Side chain substitutions in a nanobody against a cyclic nucleotide-binding domain-containing protein

The surface this nanobody covers on its target, a cyclic nucleotide-binding domain-containing protein, has two parts. One is a helix near the start of the chain that offers hydrophobic side chains and runs into an acidic loop. The other is a later helix carrying basic residues and a tyrosine, followed by a loop with a valine and a proline.

Target sequence: MDLLEIFSDSEDLVDFPAGSVIITEGQEGDLMYVVMDGEAVISLKEKELATAGPGEIIGEMALINSEIRSATVTARTDCTLAQIDQKSFESLLRYVPDFSMHVMNVLANRLQTAYDLIE

Starting nanobody sequence: EVQLVESGGRLVRTGGSLRLSCAASGFTSGINIMGWFRQAPGKEREVVAAILRRSNATWHADFVKGRFTISRDNAKNTVYLQMNSLKPEDTAVYYCAANAGDPSRGGRYYDYWGQGTQVTVSS

A model of the two together, with the target as the first chain:
């Protein structure tokens, strides 16, 4: 699954300068993003959990279960992100079969990383 | 009444080109995504390409990458499938589909399907 290719001509891009907060834990959210360029850091209670680079997703948890941001996401570098709202997310799940497997693999990998931090 | 009407399917030779159109009408709540599916005789229906209405993000199945291109005309709610370098294995009925709101059902989103258009690629 190549999300950079899928969103290469997207008209729904947003820029975040380095150091800016993209997603704040505990707040309501209704968007997820694909990192088109740059690197973002995913953290919870100031502990870094993961990074996301080009082609990777951030913010998907709020669309999946609770509308509440489960982590903070900060631009480590200048970032360009493609925006995906709830309806587009649901449509991608229905019309792009590999998209759901991609999201599940991202979640599985991040869960495994979180387990490794517990050690 | 909401409708999706495909057109443009016909017989073409191997290596030829064809453009399919899908006209959407009656969608007052808006369309979220449109896509092309195909079904060959004796095979399961498979997704060929899709386009998100809001962002114009597009997806193409690997078996058509580099040969087919989905696009749309926002002003007319029309979606196209440009089909190049056609092969006999592209022979199928091609269906347009859309996920869109239904105002008569509280705005809940449903998949709508066209009637299909036959594409036949001869050797």

All the structures and outcomes here are computed predictions, not lab measurements. Numbering is sequential along each chain and follows no antibody scheme. Each trial makes one substitution in the parent, meaning the best design so far, and is judged against it.

The first trial is Trp59Met in the binder's CDR2, where the tryptophan rests against target Ile6, Val96 and Pro97. For this variant, we'd expect binding to be far weaker than the parent's. The nanobody can no longer be placed reliably on the target. Methionine is hydrophobic too, but a thin, flexible chain probably cannot replace a broad ring that spans both parts of the site. Trp59 stays.

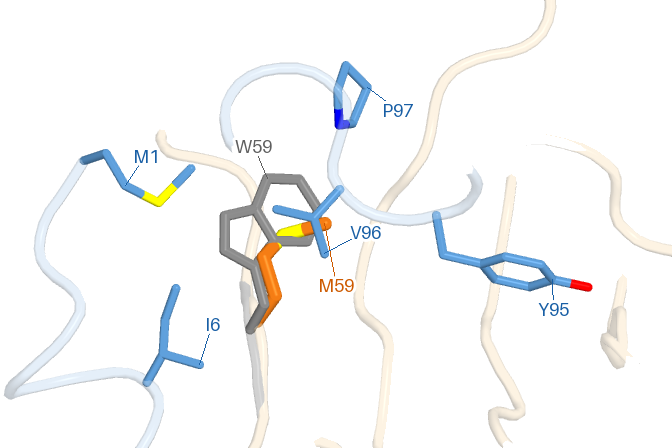
Trp59Met laid onto the parent's pose near target Ile6, Tyr95, Val96 and Pro97, with the old side chain gray, the new one orange and target residues blue. These views use one predicted model apiece and draw its polar contacts as dashes; the description keeps to bonds found in a majority of the models.

Next is Gly35Asn in CDR1, where the glycine only grazes target Tyr95. The model says this substitution leaves the interface about as strong as before. Asn35 now sits against Tyr95, while binder Ala97 loses its contact with that residue. The gain and loss may simply cancel, and the parent keeps its glycine.

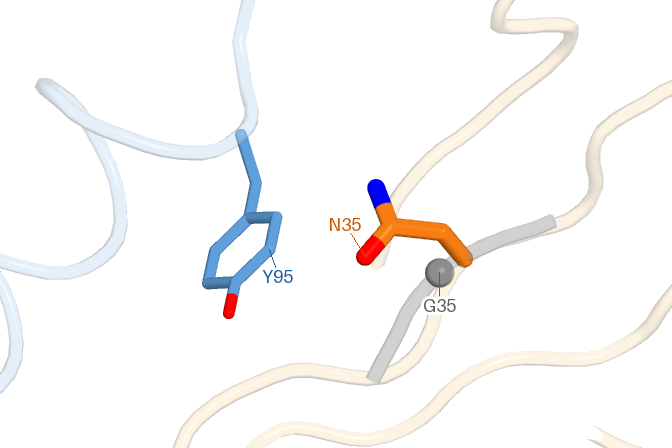
Gly35Asn on the binder, shown with target Tyr95.

Tyr109Trp changes a CDR3 residue that lies against target Lys87. Modelled in complex with the target, the variant is seemingly no different as a binder. Tryptophan touches the same lysine, which suggests that either ring can cover its aliphatic stem and that the extra size adds little. Tyr109 is retained.

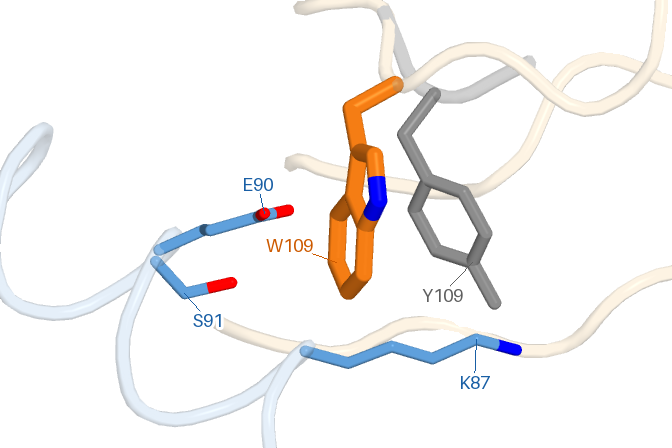
Tyr109Trp beside target Lys87, Glu90 and Ser91.

Asp111Arg, also in CDR3, replaces an aspartate that forms a salt bridge with target Arg94 and both hydrogen bonds to and leans on target Tyr95. The calculations indicate that this disfavors complex formation. No dependable binding arrangement emerges. A likely reason is that a long, positive side chain now faces Arg94 where a short, negative one complemented it. The substitution is dropped.

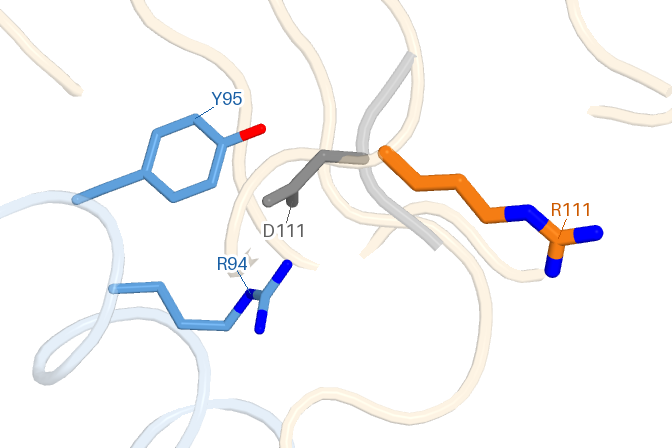
Asp111Arg overlaid on the parent's pose, with target Arg94 and Tyr95.

Ile33Leu alters a CDR1 side chain nestled against target Ser91 and Tyr95. With this substitution on the binder, predicted affinity decreases relative to the parent, and the binding position becomes uncertain. Leucine has the same volume as isoleucine but branches one carbon farther from the backbone, so the fit here may depend on shape as well as hydrophobicity. Ile33 stays.

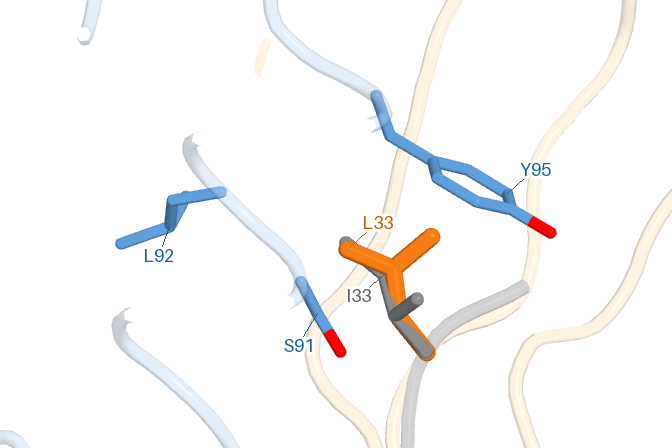
Ile33Leu with target Ser91, Leu92 and Tyr95.

Back in CDR2, Asn56His replaces an asparagine that touches target Glu11 and hydrogen bonds to it. The variant's predicted interaction keeps roughly the strength of the parent's. Histidine makes the same kinds of contact with Glu11, plausibly because a ring nitrogen can donate a hydrogen bond much as the amide does. The parent is unchanged.

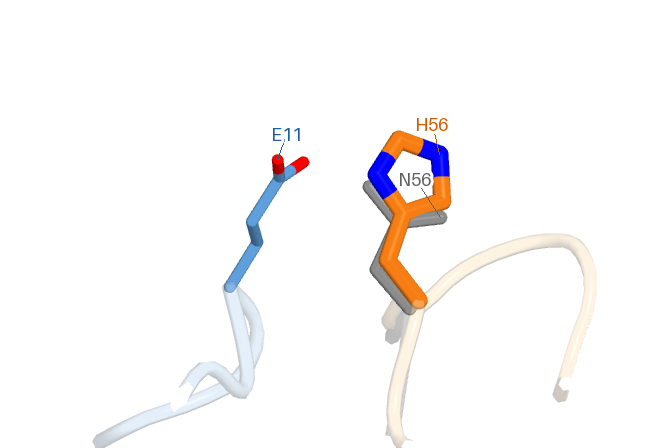
Asn56His next to target Glu11.

Asn56Asp swaps that same amide, the hydrogen bond partner of target Glu11, for a carboxylate. For this variant, we'd expect binding to be on par with the parent's. Asp56 loses the hydrogen bond and puts a negative charge near the glutamate, so the contacts alone do not explain the result. Taken with the histidine trial, it suggests that this side chain contributes little. Asn56 remains.

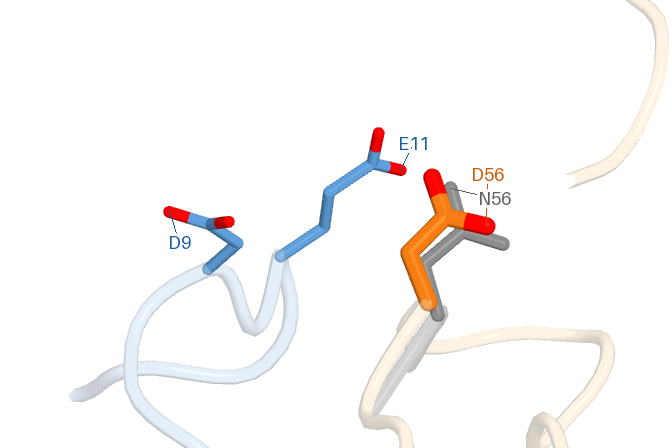
Asn56Asp with target Asp9 and Glu11.

Arg54Lys changes a CDR2 arginine that forms salt bridges with target Asp12 and Asp85. The model says the substitution strengthens the interface. Lys54 pairs with Asp85 and gives up Asp12, so the gain is not evident from the contacts. Its compact charged tip might suit Asp85 better, but that is a guess. The Arg54Lys variant becomes the parent.

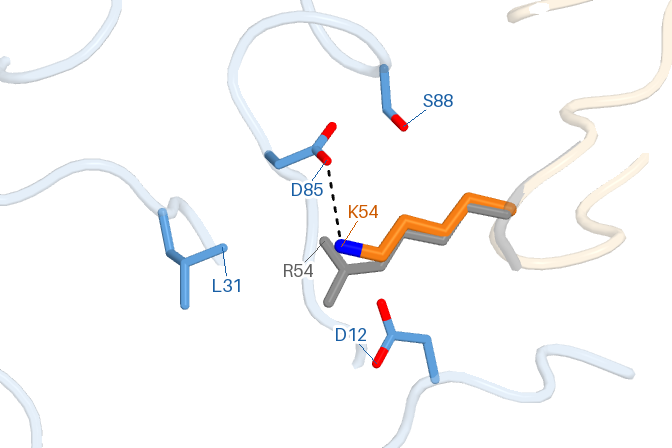
Arg54Lys among target Asp12, Leu31, Asp85 and Ser88.

Leu52Phe is nearby in CDR2, where the parent's leucine fits against target Ser88 and Leu92. Modelled in the complex, this variant is seemingly a weaker binder. Phe52 meets target Ile6 and Val96 instead, and the nanobody shifts. Binder Asn99 gains a hydrogen bond to target Ser91, but binder Asn32 stops packing against target Lys87, Lys54 loses its salt bridge to target Asp85, and Ser55 loses its backbone hydrogen bond with target Glu11. The ring is probably too bulky for the leucine's place, and accommodating it disturbs other contacts. Leu52 stays.

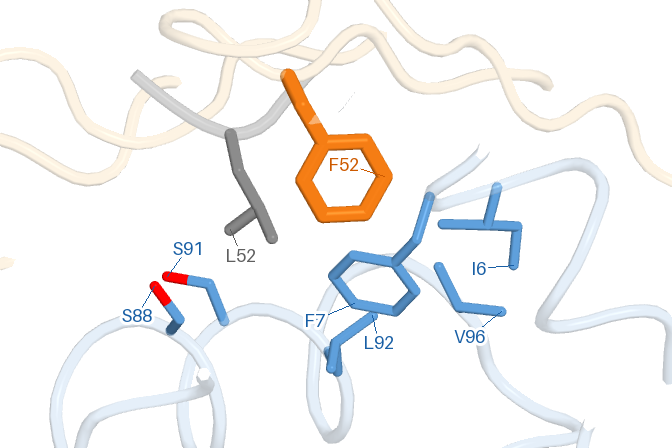
Leu52Phe with target Ile6, Phe7, Ser88, Ser91, Leu92 and Val96.

Ile33Leu is now tried in the parent carrying Lys54, where the isoleucine still contacts target Ser91 and Tyr95. The calculations indicate that it disfavors complex formation here too, again without a trustworthy placement. The apparent preference for isoleucine's shape holds with either residue at binder position 54, and Ile33 is kept.

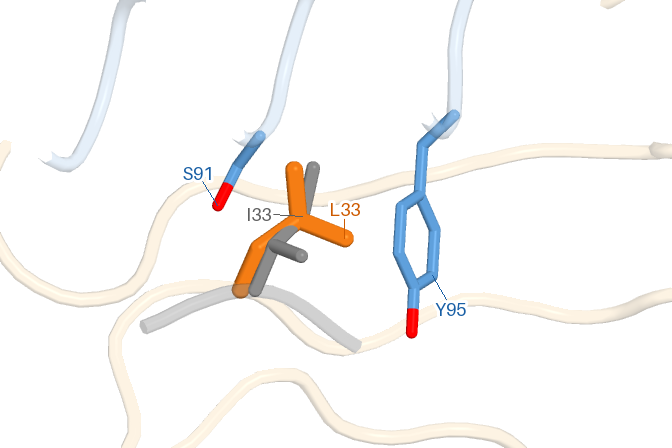
Ile33Leu beside target Ser91 and Tyr95.

Ala97Glu is at the base of CDR3, where the alanine sits against target Tyr95. With glutamate on the binder, computed affinity falls relative to the parent. The prediction does not settle on a clear complex. A longer, charged side chain would probably crowd the tyrosine and be costly to shield from water. The parent keeps Ala97.

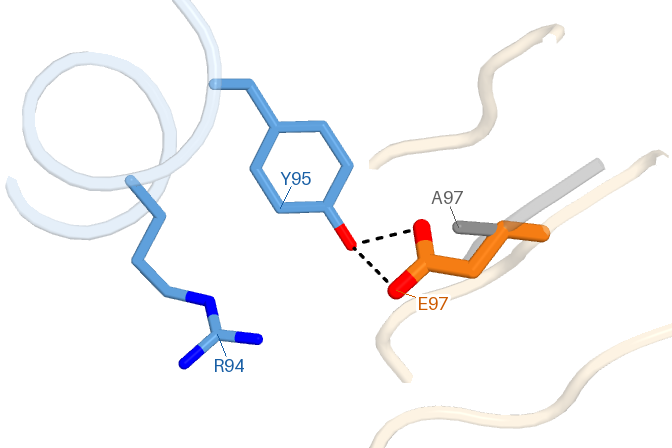
Ala97Glu near target Arg94 and Tyr95.

Leu52Met returns to the CDR2 leucine that contacts target Ser88 and Leu92. The variant's modelled interaction loses a great deal of strength against the parent's, and no convincing docked arrangement remains. Both methionine and phenylalanine are hydrophobic, so this spot seems to need leucine's compact, branched shape in particular. The substitution is not carried forward.

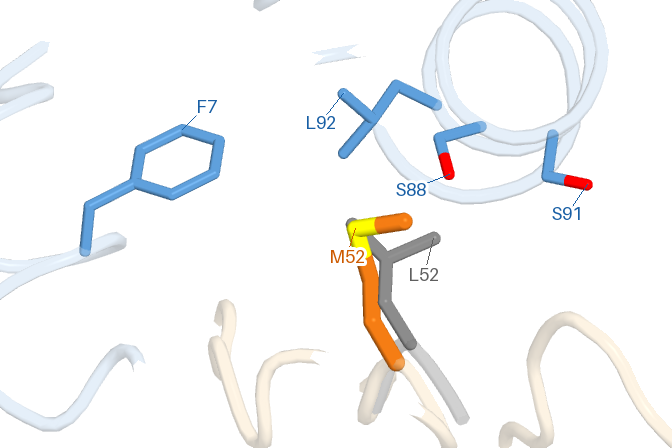
Leu52Met with target Phe7, Ser88, Ser91 and Leu92.

Asn99Leu changes a CDR3 residue that touches target Tyr95 and hydrogen bonds to it through its own backbone. For this variant, we'd expect binding to be stronger than the parent's. Leu99 keeps the backbone bond and spreads across target Ser91, Arg94 and Tyr95, while binder Tyr109 picks up a contact with target Glu90. Leucine probably covers the tyrosine ring and the arginine's aliphatic stem better than a polar amide can. Leu99 joins Lys54 in the parent.

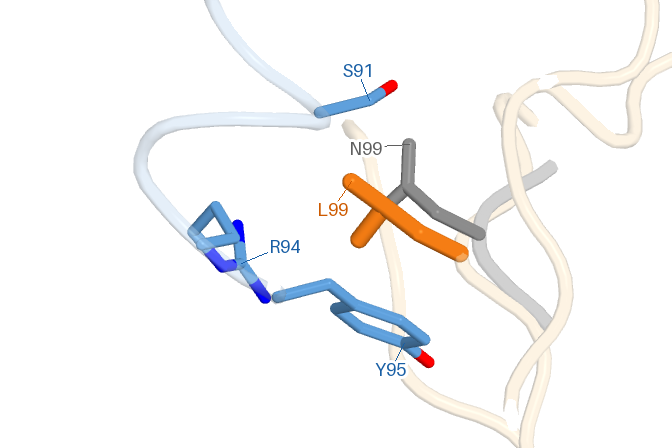
Asn99Leu alongside target Ser91, Arg94 and Tyr95.

Asp111Ser replaces the CDR3 aspartate, which in this parent has a salt bridge to target Arg94 and a hydrogen bond to target Tyr95. The model says the substitution greatly weakens the interface, leaving the nanobody's position unresolved. Serine is uncharged and shorter. Since it and arginine both fare badly, loss of the carboxylate is a likelier common cause than charge repulsion alone. Asp111 stays.

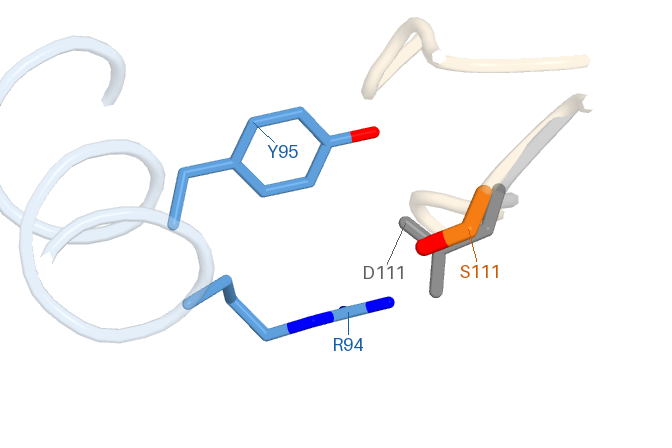
Asp111Ser superimposed on the parent's pose, with target Arg94 and Tyr95.

Thr58Lys alters a CDR2 residue whose backbone hydrogen bonds to the backbone of target Ile6. Modelled with the target, the variant is seemingly a far stronger binder. Lys58 preserves that bond and adds a salt bridge to target Asp9. Binder Asn56 also gains a hydrogen bond to the Asp9 backbone, while binder Tyr109 loses its contact with target Glu90. Lysine likely helps by reaching an acidic partner that threonine leaves unused, and it is carried forward.

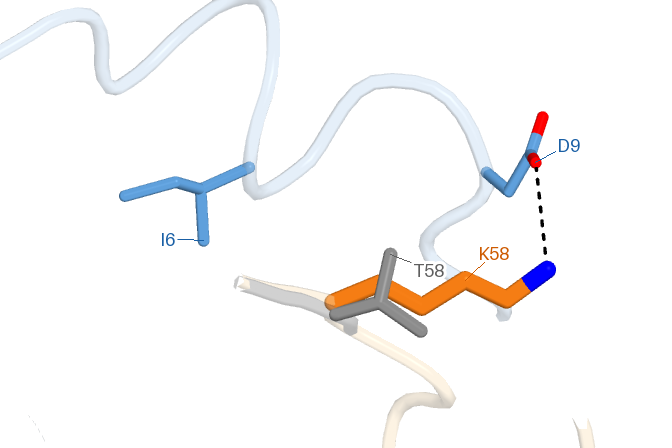
Thr58Lys with target Ile6 and Asp9.

The best design overall carries Arg54Lys, Thr58Lys and Asn99Leu. It is predicted to bind far better than the starting nanobody, and its interface is modelled with confidence.

Final nanobody sequence: EVQLVESGGRLVRTGGSLRLSCAASGFTSGINIMGWFRQAPGKEREVVAAILRKSNAKWHADFVKGRFTISRDNAKNTVYLQMNSLKPEDTAVYYCAALAGDPSRGGRYYDYWGQGTQVTVSS

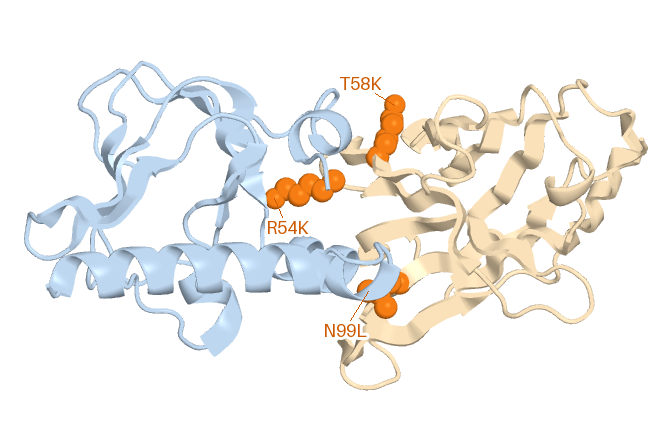
The whole final complex, with the target pale blue, the binder pale orange and the side chains that differ from the start shown as orange spheres.

Against this target, the predictions favor closely fitted hydrophobic side chains. On the binder, that means Ile33, a small Ala97 and Leu99 around target Tyr95, Leu52 against target Ser88 and Leu92, and the broad ring of Trp59 across target Ile6, Val96 and Pro97. They also favor complementary charges around that core: binder lysines at 54 and 58 for target Asp85 and Asp9, and binder Asp111 for target Arg94 and Tyr95. Binder positions 35, 56 and 109 tolerate the substitutions tried, with no clear gain.

The changes to avoid, on these predictions, are removing the binder's carboxylate at 111, putting a long acidic residue at 97, and reshaping the hydrophobic side chains at 33, 52 or 59, where even a swap that looks conservative is expected to weaken binding.